Q: A lysine sits on one strand of this site, its charged tip on a long, greasy stem. What protein does it belong to, and what is meant to bind there?

A: The target is a cystatin domain protein from the hookworm Necator americanus, and the binder is a nanobody. All structures and binding effects here are computed rather than measured, so they may be mistaken.

Q: These are the sequences, each numbered sequentially with no antibody scheme.

Target: MPPFVSLLALLCLLTFADSQMPGGLTFLNASDPEIMEKSWKAVSAVNKKLKDGHDLMVPDKVVKAQSQAGTRYIFEIIYGESTCKKEEANTATAAKCPLKPNGHKALYNVELLEKPGEKEQFNAAKITDIPAEEKI

Starting nanobody: EVQLVESGGGLVQPGGSLRLSCAASGRTSSISQVGWFRQAPGQEREFVALIIWSTGSTDYSDSAKGRFTISRDNAKNTVYLQMNSLKPEDTGVYFCAAERLLSTRFDYWGQGTQVTVSS

The predicted pose of the binder on its target:
């Protein structure tokens, strides 16, 4: 029985897929609820431009998350237009501000710096608009 | 598809400098970030530096901070790694890699360029 390119390749793939990379770069599980919590904390940074033609943009989906040295985080997050107004950013929650079914969506780069003894510092920038699904 | 070609590696004495280049071609509008990684014989591949394509934000490993600078040429789809104050432990094959927008991993890798720091 040939002992396998496929078995050795599988082991190599599992090793690459499962390991944190030396040098401090860590790929995070984008589905981790803590990351969605941080996505909500970034709402004010995402909505800094109050007159962009959309109601309050809130987190829809975390697509990618990574950290460097456990203190700097880089996220790619889809934000979507909600039923709330931008003035409600500081009190917005998923329960208060549901996504509009056909509202605007956009992909954002969200950066978080966590320094010991300091408040979380968020920066956000739109990468691209995402076309809404056509209903009619 | 994105293609990446590294250049600029070589032999240098400790304390010396090298500048690596990573020329990106193909569907470069889909790039989310570009990173430099290195691998010494018998070691795991190690993160060195990254640059976010849309914002130009950069980040570095602890071993690279203060000595290395990642940058992008405004006129070209080329990413650089300026390496100063090189040490023997910086020896290895240096790869550039690109991650696409909405992807969860670096999908495109160059062939690598050898950097050797020795007396």

How do they meet?

A: The nanobody's CDR loops lie across the target's strands, with binder E99 forming a salt bridge to that lysine, K64. Framework residues F37 and F47 cover target M21 and L25. Each round edits the nanobody and is compared with the parent sequence, the best design up to that point.

Q: What does T104P do in CDR3?

A: It is predicted to bind better and enters the parent sequence. The threonine only grazes target F27 and V63, and the proline only grazes F27 and K64. However, binder R100 and S103 gain backbone hydrogen bonds to target K64, suggesting that proline's rigid ring holds the loop in a useful shape.

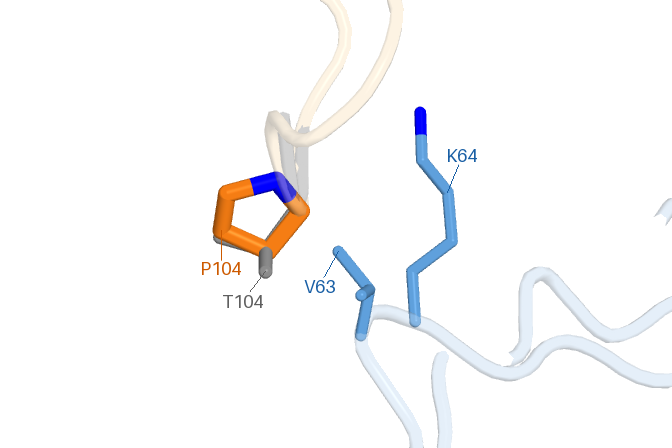
T104P near target V63 and K64, with the old side chain gray, the new one orange and target residues blue. The close-ups each come from a single predicted structure, whose polar contacts are dashed; only those that persist from model to model count as bonds in the text.

Q: What about S57A in CDR2?

A: Computed binding goes down sharply. The serine hydrogen-bonds to target E111, while the alanine variant has no reliable placement on the target. Losing a small hydroxyl beside that carboxylate may be part of the cost.

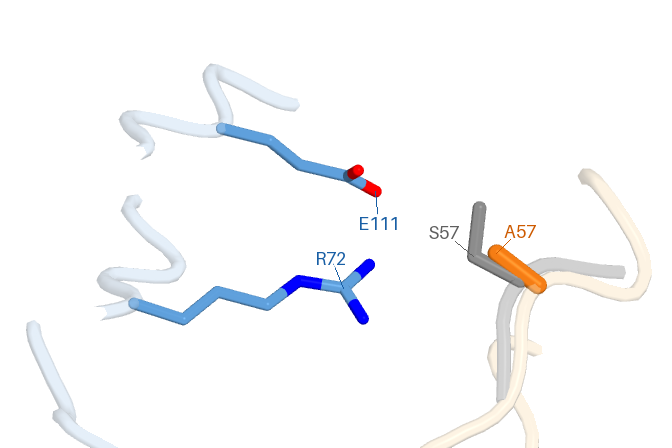
S57A overlaid on the parent's pose, with target R72 and E111.

Q: And I52G, in the same loop?

A: It is predicted to bind far worse. The isoleucine rests against target I74, and with glycine the model finds no convincing complex. Removing the side chain probably uncovers a hydrophobic spot and loosens the loop.

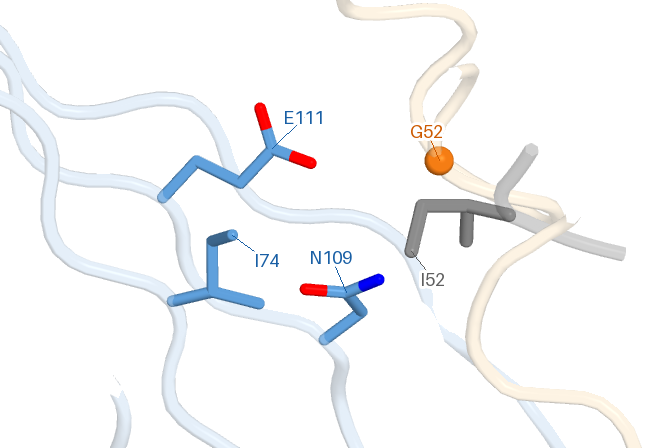
I52G with target I74, N109 and E111.

Q: How does F106Y fare in CDR3?

A: It is predicted to be harmless, with no real gain, so the parent sequence keeps phenylalanine. Either ring lies against target F27, and the added hydroxyl seems to matter little.

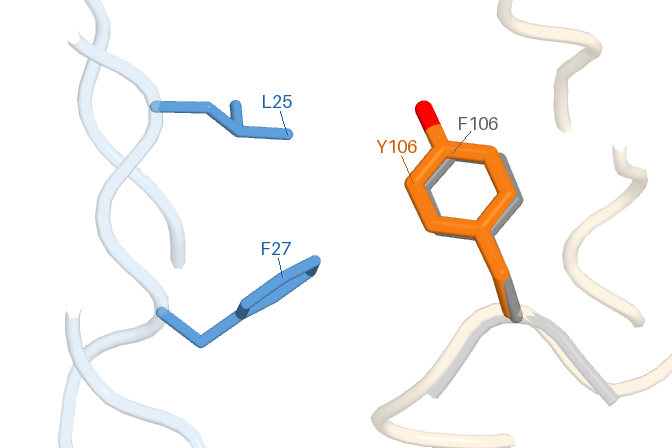
F106Y beside target L25 and F27.

Q: What happens with I52T/T58D in CDR2?

A: The pair is computed to be highly unfavorable. In the parent, binder I52 contacts target I74 and binder T58 makes a backbone hydrogen bond to target R72, but the variant's position is uncertain. A polar threonine may suit I74 poorly, though either edit could be responsible.

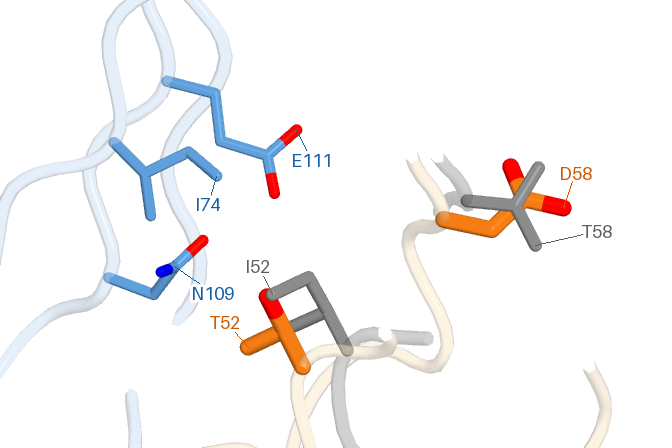
I52T/T58D with target I74, N109 and E111.

Q: And Q33E/E99L, spanning CDR1 and CDR3?

A: Computed binding falls a long way, and no dependable pose emerges. Binder Q33 hydrogen-bonds to target Q66, and binder E99 lies along target K64 and pairs with its charge. Leucine cannot form that salt bridge and glutamate lacks glutamine's donor group, but their effects cannot be separated here.

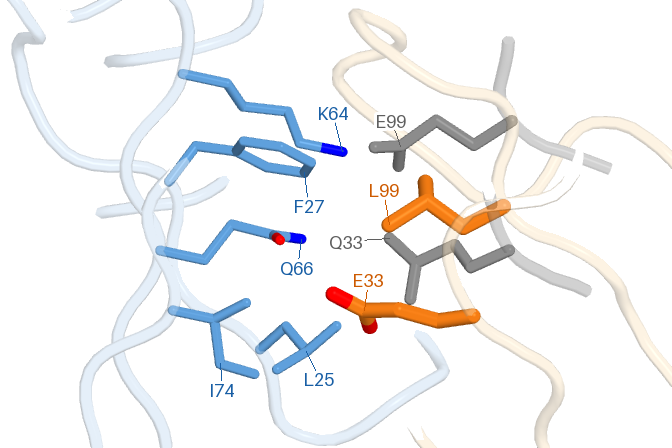
Q33E/E99L with target residues including F27, K64 and Q66.

Q: What does L102N do in CDR3?

A: It is predicted to be very harmful. The leucine nestles against target V63 and L107 while its backbone hydrogen-bonds to target E76. With asparagine the binder has no settled position, plausibly because a polar amide is a poor partner for those hydrophobic side chains.

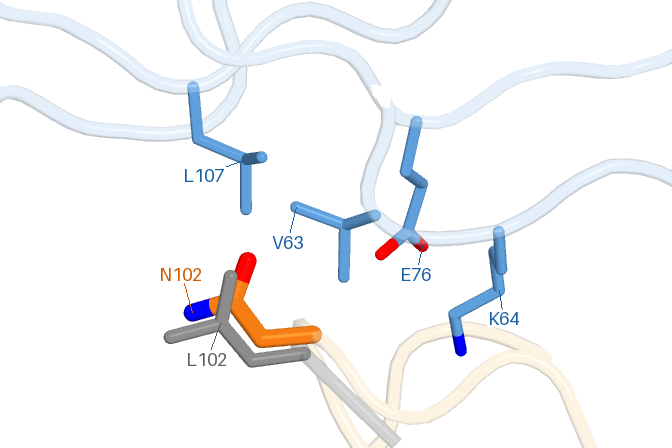
L102N overlaid on the parent's pose, with target V63, K64, E76 and L107.

Q: How about S32R in CDR1?

A: The variant is predicted to bind much worse and cannot be placed with confidence. The serine hydrogen-bonds to target K64. Arginine would bring bulk and a positive charge next to that lysine, and either might disrupt the fit.

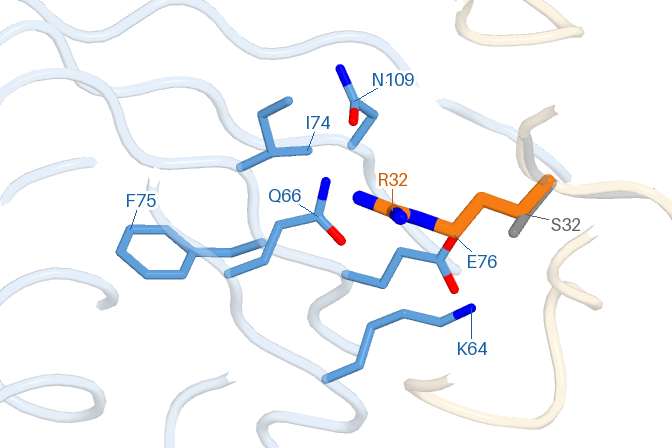
S32R overlaid on the parent's pose, with target residues including K64, Q66 and E76.

Q: What comes of Q33H/P104F, in CDR1 and CDR3?

A: Together they are computed to be strongly unfavorable, with no trustworthy pose. They replace the glutamine that bonds to target Q66 and the proline that brushes target F27 and K64. This round alone cannot apportion the blame.

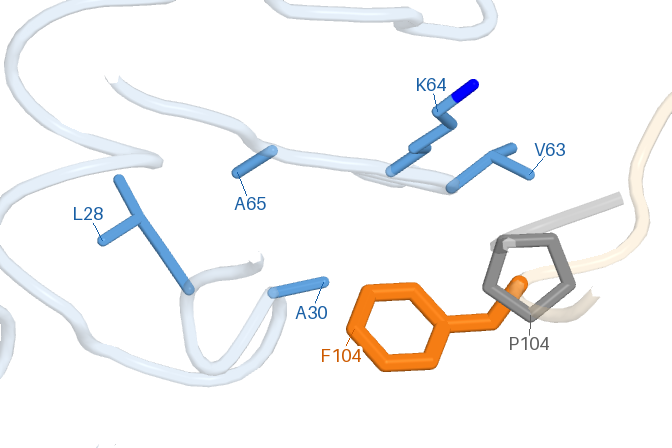
P104F with target residues including V63, K64 and A65.

Q: And Q33H by itself?

A: Computed binding again drops steeply, and the complex is poorly defined. Histidine can form hydrogen bonds, but its ring may not reach target Q66 as the flexible glutamine does. This edit is enough to account for the previous round, leaving the effect of P104F unknown.

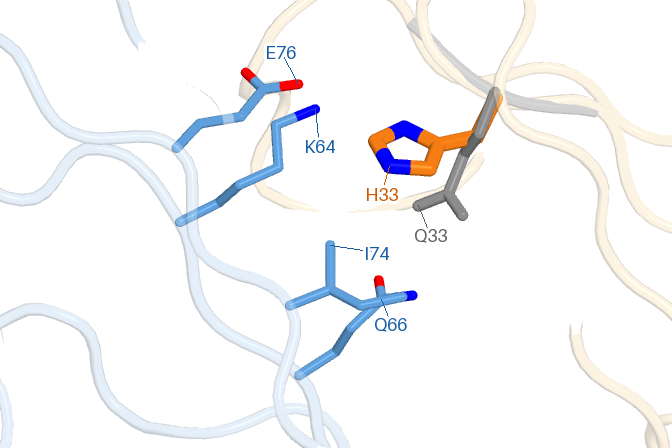
Q33H overlaid on the parent's pose, with target K64, Q66, I74 and E76.

Q: What about T55S/P104L, in CDR2 and CDR3?

A: This pair is predicted to bind far worse, without a credible pose. Binder T55 only skims target N109, E111 and A125, and binder P104 is just as lightly engaged with target F27 and K64. Such faint contacts do not explain the loss; a change in either loop's shape might.

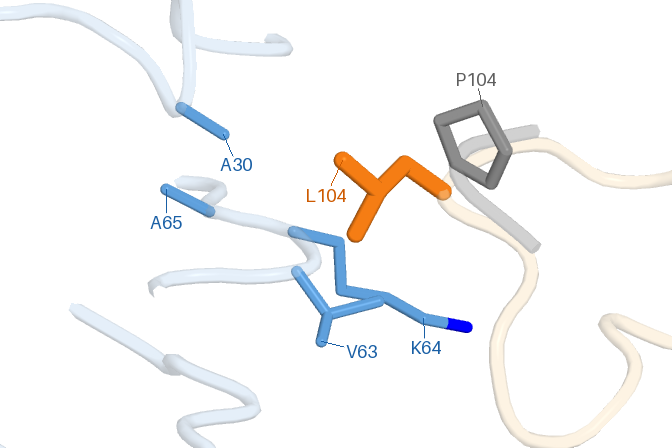
P104L overlaid on the parent's pose, with target A30, V63, K64 and A65.

Q: How does L101I/R105W do in CDR3?

A: Computed binding goes up, and both edits are carried forward. Isoleucine touches target L107 and I127 just as leucine does. Binder R105 has no lasting contact, whereas tryptophan spreads over target F27, K64, A65 and Q66, although binder S32 loses its hydrogen bond to K64. The broad ring is a plausible source of the gain, but neither edit is tested alone.

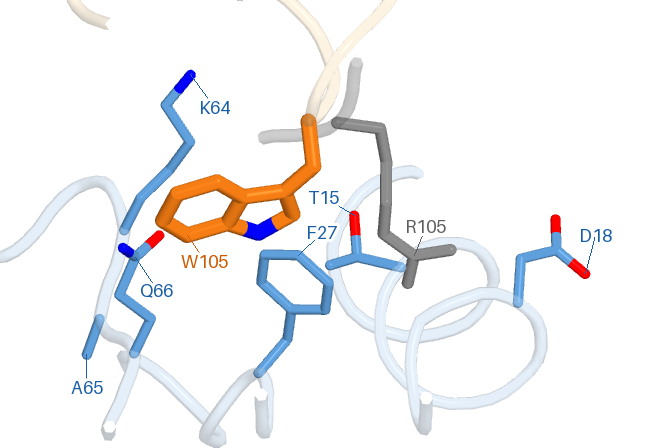
R105W with target residues including F27, K64, A65 and Q66.

Q: And S103E, in that same loop?

A: It is predicted to be helpful and joins the parent sequence. Serine and glutamate make the same backbone hydrogen bond to target K64, so the contacts do not explain the gain. A negative charge near the lysine may help, though no new salt bridge appears.

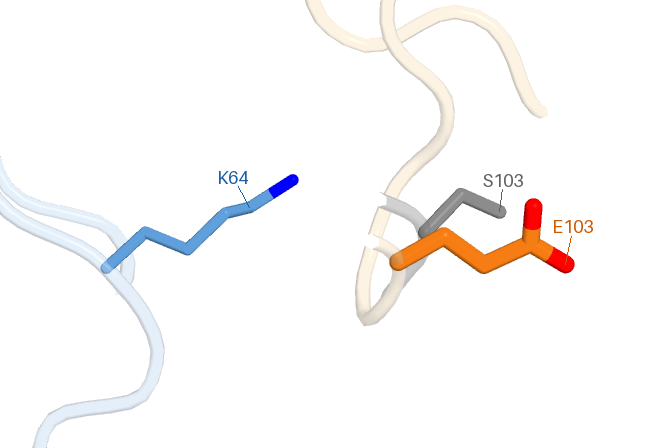
S103E beside target K64.

Q: What does I52V do in CDR2?

A: It is predicted to bind worse, though the loss is milder than with glycine. Valine still contacts target I74, but with one carbon fewer it probably fills the space less well.

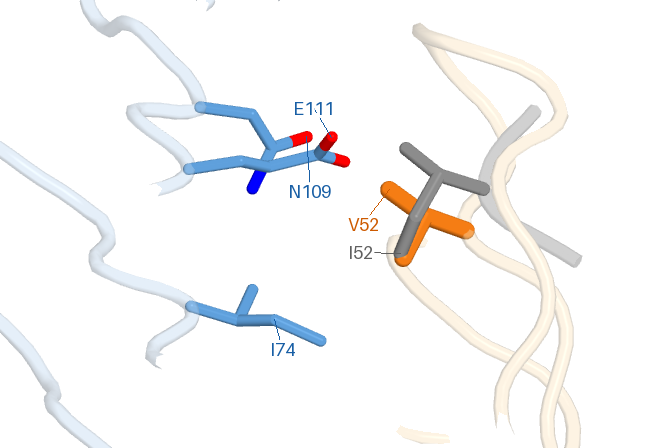
I52V with target I74, N109 and E111.

Q: What about L102Q in CDR3?

A: It is computed to be very unfavorable. The leucine's fit against target V63 and L107 gives way to an unresolved pose. Glutamine is longer than asparagine yet fares badly too, which points to polarity as the shared problem.

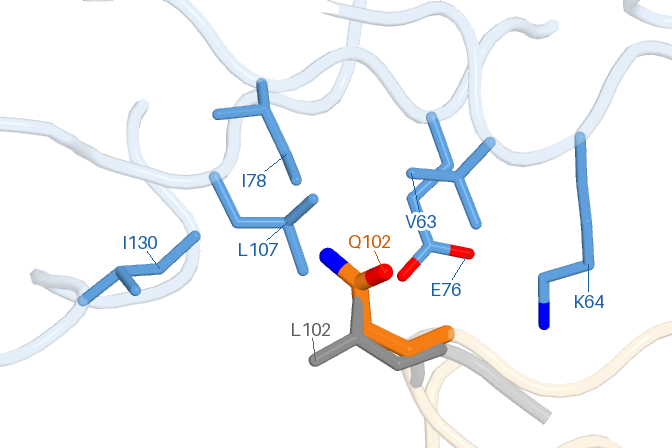
L102Q overlaid on the parent's pose, with target residues including V63, E76 and L107.

Q: And S57N in CDR2?

A: Computed binding goes down heavily. Asparagine hydrogen-bonds to target E111 as serine does, so the contacts leave this unexplained. Taken with the alanine result, it suggests that the position needs both small size and a hydroxyl.

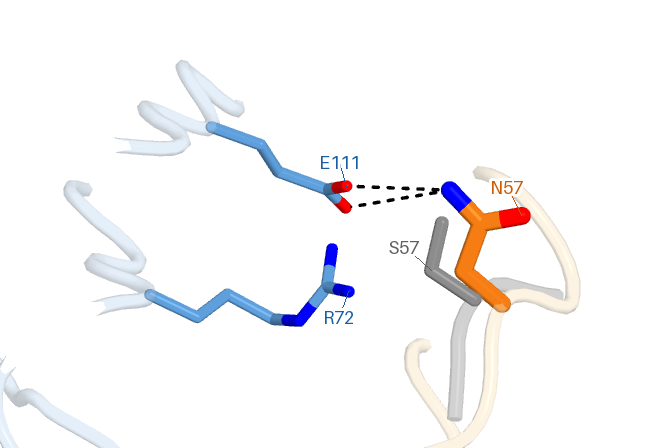
S57N with target R72 and E111.

Q: How does E99D fare in CDR3?

A: It is predicted to bind better and is kept. Glutamate lies along target K64 and forms a salt bridge with it, but also sits near the negative charge of target E76. The shorter aspartate keeps the bridge without that close approach, which probably eases repulsion. Binder W105 also gains a hydrogen bond to the backbone of target A65.

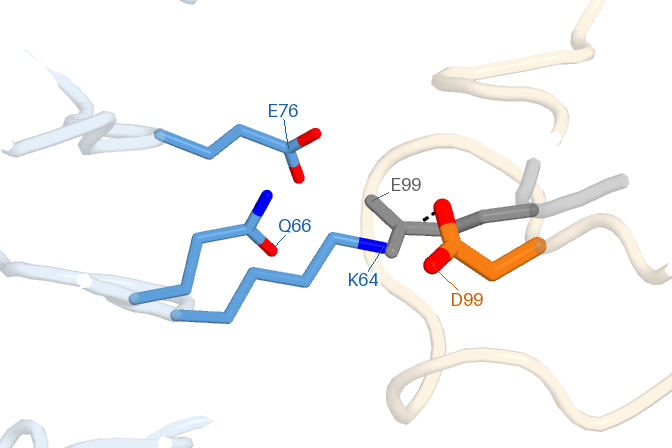
E99D with target K64, Q66 and E76.

Q: Which design comes out best overall?

A: The one carrying E99D/L101I/S103E/T104P/R105W, all in CDR3. It is predicted to bind far better than the start, with a confidently modelled interface.

Best design: EVQLVESGGGLVQPGGSLRLSCAASGRTSSISQVGWFRQAPGQEREFVALIIWSTGSTDYSDSAKGRFTISRDNAKNTVYLQMNSLKPEDTGVYFCAADRILEPWFDYWGQGTQVTVSS

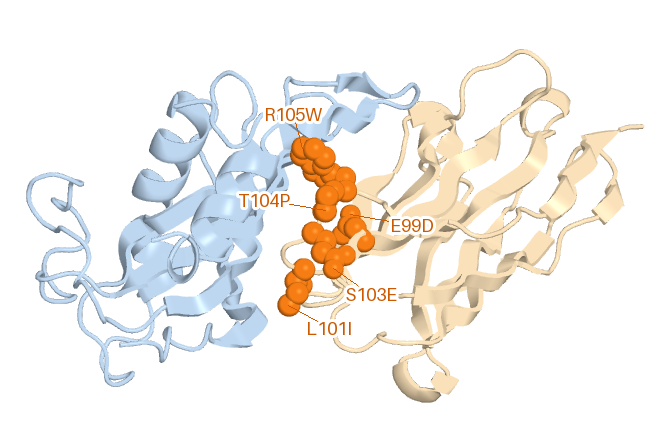
The whole final complex, with the target pale blue, the binder pale orange and side chains that differ from the start as orange spheres.

Q: What does this target want from a binder?

A: The predictions favor building around target K64, with a short acid at binder position 99 and backbone hydrogen bonds from 100 and 103, apparently supported by proline at 104. Glutamate is preferred to serine at 103.

They also favor hydrophobic cover on the strands: binder I52 on target I74, and binder L102 on target V63 and L107. Isoleucine at 101 and tryptophan at 105 are favored as a pair, reaching target I127 and F27 respectively, while either phenylalanine or tyrosine serves at 106. Binder F37 and F47 cover target M21 and L25, and binder D59 pairs with target R72, though none of these is varied.

The polar contacts look exacting, with binder S32 bonding to target E76, binder Q33 to target Q66 and binder S57 to target E111. The predictions argue against arginine at 32, histidine at 33, alanine or asparagine at 57, a smaller side chain at 52 and a polar amide at 102.